An antibody against a Paenibacillus copper amine oxidase N-terminal domain

A lone lysine sits among isoleucines on one strand of our target, a copper amine oxidase N-terminal domain-containing protein from Paenibacillus. Acidic and polar loops border it. Our binder is an antibody Fv, with its heavy and light chains each numbered sequentially.

The target: MDEKVLEFEQLPILVDGTTLVPMRKIFESLGAEIEWHAETSTVTAHKGQTTIQLTIDSDSAIINGELTKLDAPPIIKIGVTLVPVRFISESLGTKVEWKETTKTVQITSN

The starting design: VH: EVQLQESGPGLVKPSQSLSLTCTVTGYSITGPYSWNWLRQLPGNKLEWMGYIAFGGYIYYNPSLKRRISITRDTSKNQFFLQLNSVTTEDTATYYCARTPISSLSEDTYWGQGTSVTVSS VL: DIQMTQTTSSLSASLGDRVTISCRASQDIYKDLNWYQQKPDGTVKLLIYYSSNLRSGVPSRFSGSGSGTDYSLTISNLDQDDIATYFCQQGYYITWTFGGGTKLEIK

Backbone model:
């Protein structure tokens, strides 16, 4: 069982009661590669056999070709893509939690 | 170059609905931007009312959520504001605006504004 | 909601002067602060985005600065064309909020 704690300089953002957290730092800490596609406002991420596609301001994502509903749309703030914390857990098969008291993301794998 | 123009009635009676149209030329409203309604109340009080995203997702200012509806017609390249149950406190100049997805972009364009008076 | 405060509601200055307009956020907005110019006819234009970035086509005598909760717009060498009301706006949180505006007059 591996645990990681990530600190962030900016606060998460609530959208319709859903907490959105920075995507890139979390995904890269888990070994995923992320690409931004400005023309379509789309993020693609790859880890092993998993392929993820997100579109800014869309509450739908694609995981390995399957459409998945998001709790809130991904957004960009100050150059950082923010996504629902639950989406990260579901897409990468890890437990990801936002800890408001410490302003950290806790990642528990395996 | 993109242009936005507000249109609709300038006078609305209390308890009725206010309906406005934003007509967009020079760019498709399905392009990757946010399509906003804003208003300026008396005393220079600018208020963001909500947006419809390029993919159709909608977000409203919580202060207006029970009364506001934003819709669009992509075939006419228009988006719309409806504000229900208006009072004299809804008297304002109303603006539509295209704003970028990224706060690091300068691609913000406002319409010229349309004045709406709510009065008996 | 994030409150944006412009404590000066109006300013009078002379042609050629330098003026500074202040804006304060009720909490950190991570430099996601825009400045808008509203001309007397009601038209609104973006001047400065992300605290200090000058929009293309805006004269270089306009500048912005700040971080955290405290921000300012400076206008150097005031020109007749600068008669307007200036608004700050935070864009970090989903519900955008604006300052109350500062009306600039040339005496």
């Amino acid at each position: 069982m591996d645990e990681k704690v990530l600190e962030f300089e900016q606060l998460p953002i609530l959208v319709d009661g859903t907490t959105l957290v920075p995507m890139r730092k979390i995904f890269e800490s888990l070994g995923a590669e992320i690409e931004w596609h400005a023309e379509t406002s789309t993020v693609t991420a790859h880890k092993g056999q998993t392929t993820i596609q997100l579109t800014i301001d869309s509450d739908s994502a694609i995981i390995n070709g399957e459409l998945t509903k998001l709790d809130a749309p991904p957004i960009i703030k100050i150059g950082v893509t923010l996504v629902p914390v639950r989406f990260i857990s579901e897409s990468l098969g890890t437990k990801v939690e936002w800890k408001e008291t410490t302003k950290t993301v806790q990642i528990t794998s395996n | 170059e993109v242009q936005l123009q507000e249109s609709g009635p300038g006078l609305v009676k209390p308890s009725q609905s206010l309906s406005l149209t934003c007509t967009v030329t020079g760019y498709s409203i399905t392009g990757p931007y946010s399509w906003n309604w804003l208003r300026q109340l008396p005393g220079n009080k600018l208020e963001w009312m909500g947006y419809i995203a390029f993919g159709g997702y909608i977000y409203y200012n919580p202060s207006l959520k029970r009364r506001i509806s934003i819709t669009r017609d992509t075939s006419k390249n228009q988006f719309f504001l409806q504000l229900n149950s208006v009072t004299t406190e809804d008297t304002a100049t109303y603006y539509c605006a295209r704003t970028p997805i990224s706060s690091l972009s300068e691609d913000t364009y406002w319409g010229q504004g349309t004045s709406v008076t709510v009065s008996s | 909601d994030i409150q944006m405060t412009q404590t000066t509601s109006s300013l009078s200055a002379s042609l050629g002067d330098r003026v500074t307009i202040s804006c304060r956020a009720s909490q950190d907005i991570y430099k996601d602060l825009n400045w808008y110019q509203q001309k007397p006819d009601g038209t609104v234009k973006l001047l400065i985005y992300y605290s200090s970035n000058l929009r293309s086509g805006v004269p270089s005598r306009f500048s912005g600065s700040g971080s955290g909760t405290d921000y300012s717009l400076t206008i150097s060498n005031l020109d007749q064309d600068d008669i307007a009301t200036y608004f700050c706006q935070q864009g970090y949180y989903i519900t955008w909020t604006f300052g109350g505006g500062t009306k600039l007059e040339i005496k």

Nothing here is measured in a lab: the structures are predicted, and each effect is judged from the computed interface. Residues marked heavy or light belong to the binder, and the starting design is our initial running best.

Light Y92, in CDR-L3, lies against the target's Q10, I13, K77 and I78, hydrogen bonding to Q10 and the L11 backbone. Would you expect light Y92E to help engagement? No, it is predicted to hinder it greatly, and no reliable complex emerges. Glutamate might seem a partner for K77, but probably cannot replace a broad ring against the isoleucines.

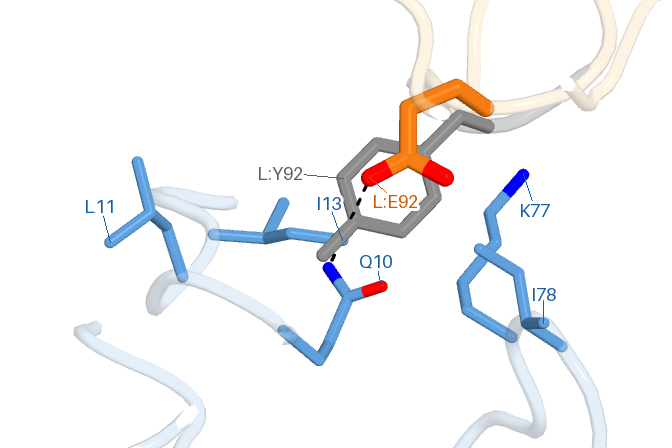
Light Y92E near target Q10, L11, I13, K77 and I78, with the old side chain gray, the new one orange and target residues blue. Only one of the repeated predictions is pictured each time, with dashes for its possible hydrogen bonds; some don't hold up in repeat predictions, and the text doesn't count them.

Light W96, in the same loop, only grazes target K77. Is light W96Y predicted to improve on the running best? Yes, it is an improvement, and we carry it forward. The tyrosine hydrogen bonds to K77, probably because its hydroxyl offers the lysine an acceptor that tryptophan lacks.

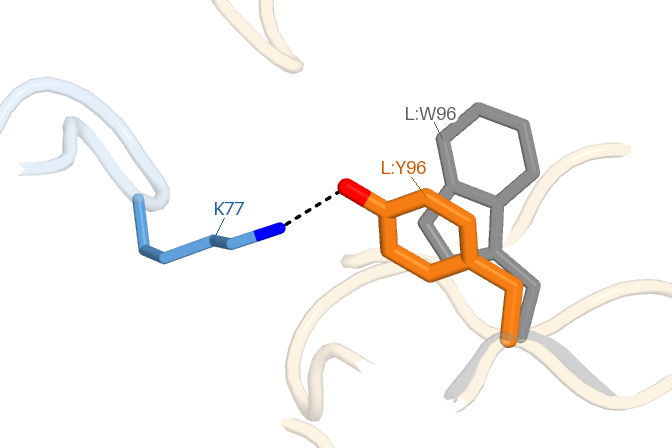
Light W96Y beside target K77.

Heavy S34 in CDR-H1 brushes target D57, while in CDR-H2 heavy F54 rests on T55 and heavy Y57 on D59 and P73. Should we worry about combining heavy S34D, F54Q and Y57H? Yes, predicted binding is far worse, with no dependable placement. Lost ring surface or an added acid near D57 could be responsible, but we cannot separate the changes.

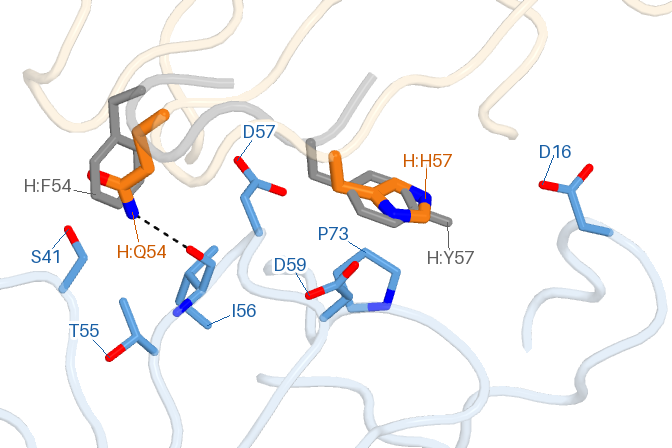
Heavy Y57H and F54Q near target T55, D57, D59 and P73.

In the running best, heavy Y59 of CDR-H2 touches target V15 and hydrogen bonds to D57. Light Y30 of CDR-L1 lies on Q10 and L11 and bonds to the L11 backbone, and light Y92 spans the patch from Q10 to I78. How would you classify heavy Y59F with light Y30F and Y92R: enhancing, neutral or detrimental? Strongly detrimental in the prediction, which settles on no clear complex. Every change removes a tyrosine hydroxyl, and the arginine may also repel K77, so the blame cannot be assigned.

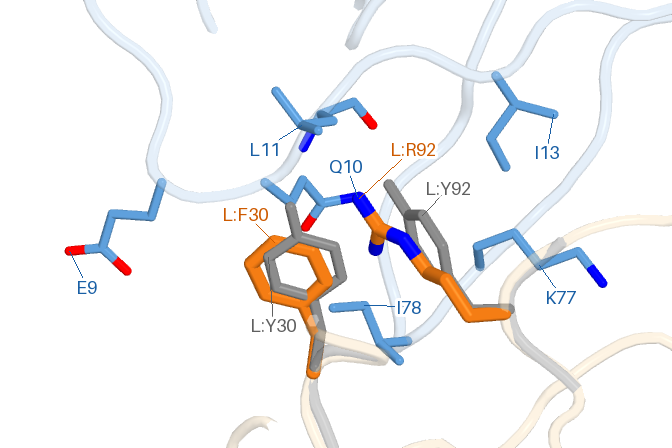
Light Y92R and Y30F, laid onto the earlier design's pose, near target Q10, L11, I13 and K77.

Heavy I101, in CDR-H3, sits against target I56. Should heavy I101Y help the binder engage? No, it is expected to hinder it badly. Yet the tyrosine keeps the I56 contact, touches D57 and hydrogen bonds to it, and heavy Y51 gains a bond to D57 too. These contacts do not explain the loss, though the ring may be too bulky here.

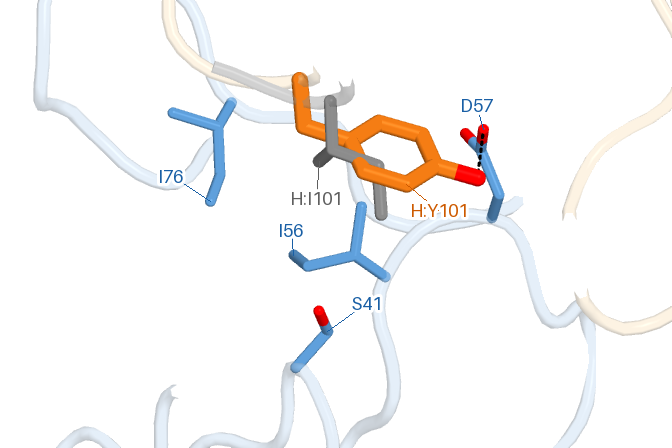
Heavy I101Y near target I56, D57 and I76.

Heavy S103 hydrogen bonds to the backbone of target I78, light G91 uses its own backbone to bond to K77, and light Y93 skims L11, P12 and I13. Is heavy S103F with light G91Q and Y93V a predicted improvement? No, it is a large step backward, with no trustworthy pose. Phenylalanine loses serine's hydroxyl and may crowd the loop, but any of the changes could be the cause.

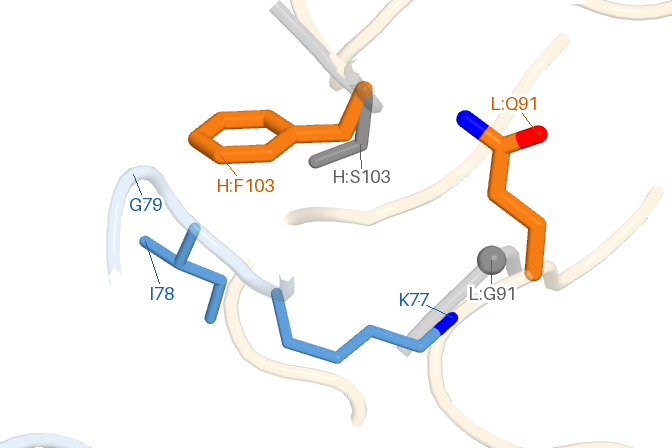
Heavy S103F and light G91Q near target K77, I78 and G79.

Heavy Y57 covers target D59 and P73, heavy Y59 reaches V15 and D57, and light I94 now touches I75. Need we fear heavy Y57E and Y59A together with light I94V? Yes, binding is predicted to worsen sharply, and the antibody's position becomes uncertain. Removing both rings and putting an acid near D59 plausibly hurts, although no change is isolated.

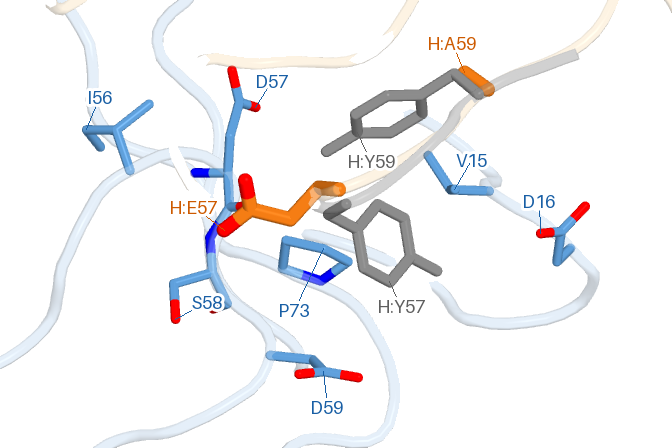
Heavy Y57E and Y59A, laid onto the earlier design's pose, near target V15, D57, D59 and P73.

Now take heavy Y59 alone, with its V15 contact and its bond to D57. Is heavy Y59L enhancing, neutral or detrimental for predicted affinity? Detrimental, by a wide margin. Leucine still touches V15 but cannot hydrogen bond to D57. That suggests greasy contact is not enough here, and the phenylalanine and alanine we saw earlier also lack the hydroxyl.

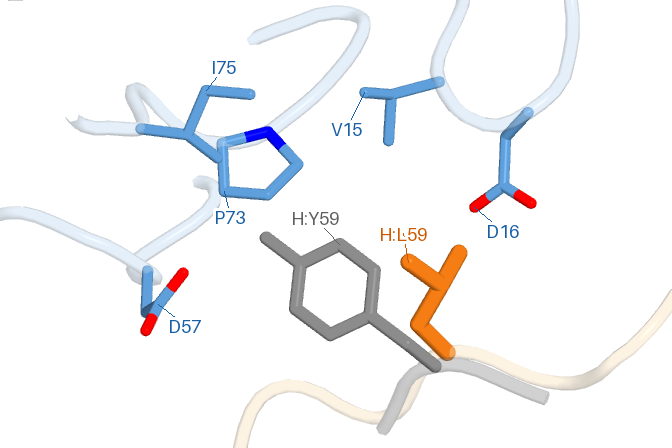
Heavy Y59L near target V15, D57 and P73.

Heavy G55, in CDR-H2, makes no consistent contact with the target. Would you expect heavy G55T to help? Yes, it is predicted to help greatly, and it joins the running best. Threonine hydrogen bonds to the D57 backbone and nestles against D57 and S58. A short polar side chain seems to fill unused space without bringing charge to this acidic loop.

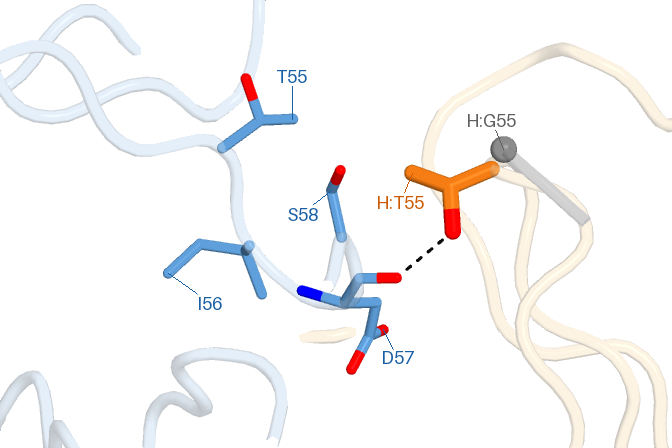
Heavy G55T beside target D57 and S58.

Return to light Y92, which contacts target Q10, L11, I13, K77 and I78. Does light Y92T improve on the running best? No, it is a large predicted step backward. Threonine only brushes I13 and K77. Heavy Y59 also loses V15, light Y30 its bond to L11, and light I94 its contact with I75. The tyrosine probably steadies this whole side of the interface, which also fits the glutamate and arginine results.

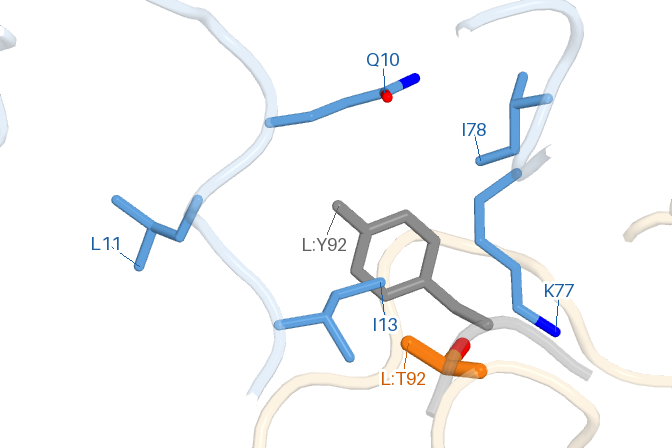
Light Y92T near target Q10, L11, I13, K77 and I78.

Heavy Y57 leans on target D59 and P73. Is heavy Y57K cause for concern? Yes, predicted binding falls steeply. Lysine forms a salt bridge with D59 and still touches P73, and heavy I101 gains contact with I76, but heavy Y59 loses V15. A surface salt bridge competes with water, and may be a poor trade for a ring lying against proline.

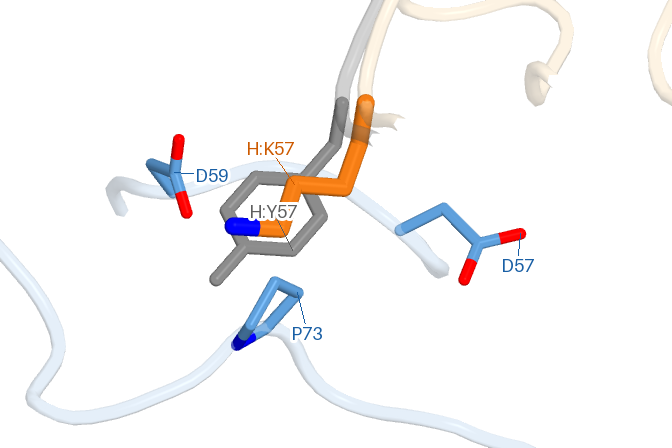
Heavy Y57K near target D57, D59 and P73.

In CDR-H2, heavy Y51 grazes target D57 and heavy A53 sits against it, while heavy I101 meets I56. How would you classify heavy Y51T, A53V and I101V together? Severely detrimental, as modelled. Heavy T51 has no lasting contact, heavy V53 still meets D57, and heavy V101 only skims I56, D57 and I76. Looser packing at I56 may contribute, but the changes are confounded.

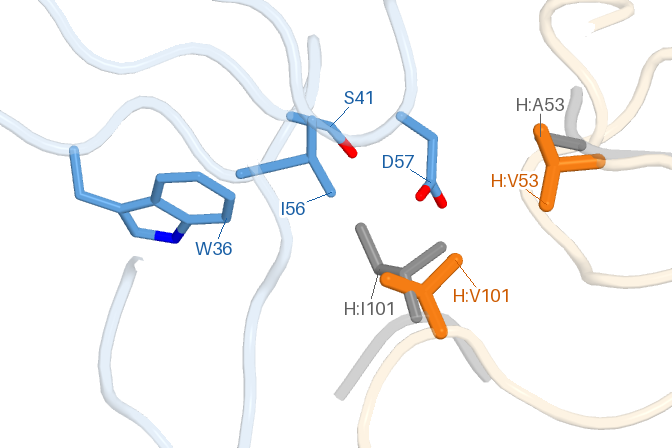
Heavy I101V and A53V near target S41, I56 and D57.

Consider heavy Y57 again, over target D59 and P73. Should heavy Y57W help engagement? No, it is predicted to hinder it, though less than lysine does. Tryptophan keeps both contacts, but heavy Y59 loses its hydrogen bond to D57. The larger ring may disturb its neighbor, suggesting that size matters here as well as aromatic character.

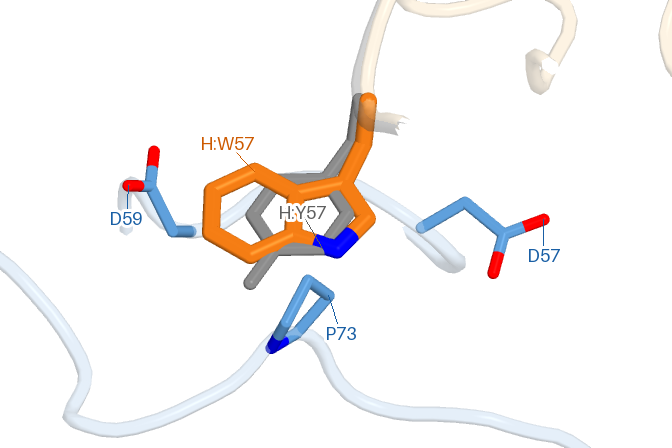
Heavy Y57W near target D57, D59 and P73.

Heavy Y51 lightly touches target D57, heavy S102 in CDR-H3 has no regular partner, and light G91 bonds through its backbone to K77. Are heavy Y51R and S102N with light G91D predicted to beat the running best? Yes, this is an improvement, and we keep them all. Heavy N102 rests on I76 and hydrogen bonds to the G79 backbone. Light D91 retains the backbone bond and adds a salt bridge to K77. Heavy Y59 gains packing against D57 and light I94 against V15. However, heavy R51 puts positive charge near K77, and light Y96 loses its bond to that lysine. The gains presumably outweigh the costs, but no single change earns the credit.

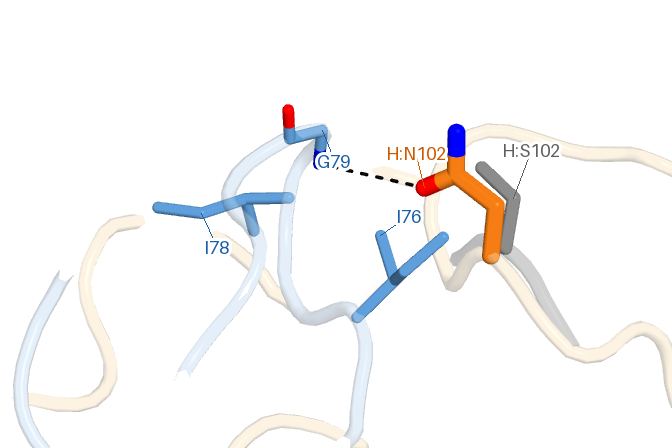
Heavy S102N near target I76, I78 and G79.

Heavy A53 touches target D57, heavy F54 touches T55, and heavy N102 engages I76 and G79. Should we worry about heavy A53L, F54H and N102M? Yes, predicted binding is much worse, and no convincing complex forms. Leucine may crowd D57, histidine offers less nonpolar surface, and methionine lacks asparagine's amide. Which matters most is unresolved.

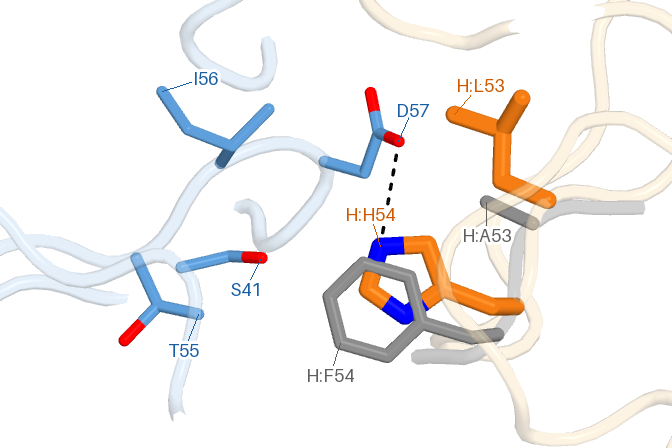
Heavy F54H and A53L near target T55, I56 and D57.

The best design overall carries heavy Y51R, G55T and S102N with light G91D and W96Y. It is predicted to bind far better than the start, with a confidently modelled interface that also includes a salt bridge from framework residue heavy K65 to target D16.

Its sequence: VH: EVQLQESGPGLVKPSQSLSLTCTVTGYSITGPYSWNWLRQLPGNKLEWMGRIAFTGYIYYNPSLKRRISITRDTSKNQFFLQLNSVTTEDTATYYCARTPINSLSEDTYWGQGTSVTVSS VL: DIQMTQTTSSLSASLGDRVTISCRASQDIYKDLNWYQQKPDGTVKLLIYYSSNLRSGVPSRFSGSGSGTDYSLTISNLDQDDIATYFCQQDYYITYTFGGGTKLEIK

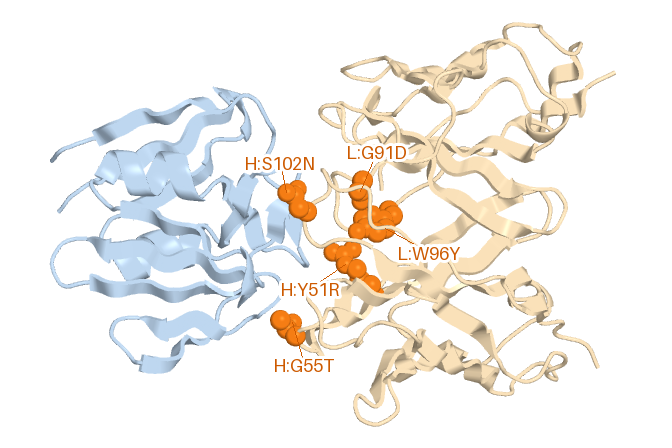
The final complex, with the target pale blue, the binder pale orange and side chains that differ from the start as orange spheres.

So what does this target want? The predictions favor tyrosines that combine packing with hydrogen bonding, at light 92 across Q10, L11, I13, K77 and I78, and at heavy 59 against D57. They favor tyrosine at heavy 57 over D59 and P73, isoleucine at heavy 101 against I56, and a small polar threonine at heavy 55 beside the D57 backbone. Near K77, tyrosine at light 96 is favored over tryptophan, while aspartate at light 91 and asparagine at heavy 102 have support only as part of a group. Light Y30, D32 and Y50 and heavy S103 and L104 complete the modelled contacts at L11 and I78, though none is tested alone.

The predictions argue against trading the tyrosines at light 92 or heavy 57 for charge, shortening light 92 or heavy 59, and enlarging heavy 57 or 101, even when the change brings a new hydrogen bond or salt bridge.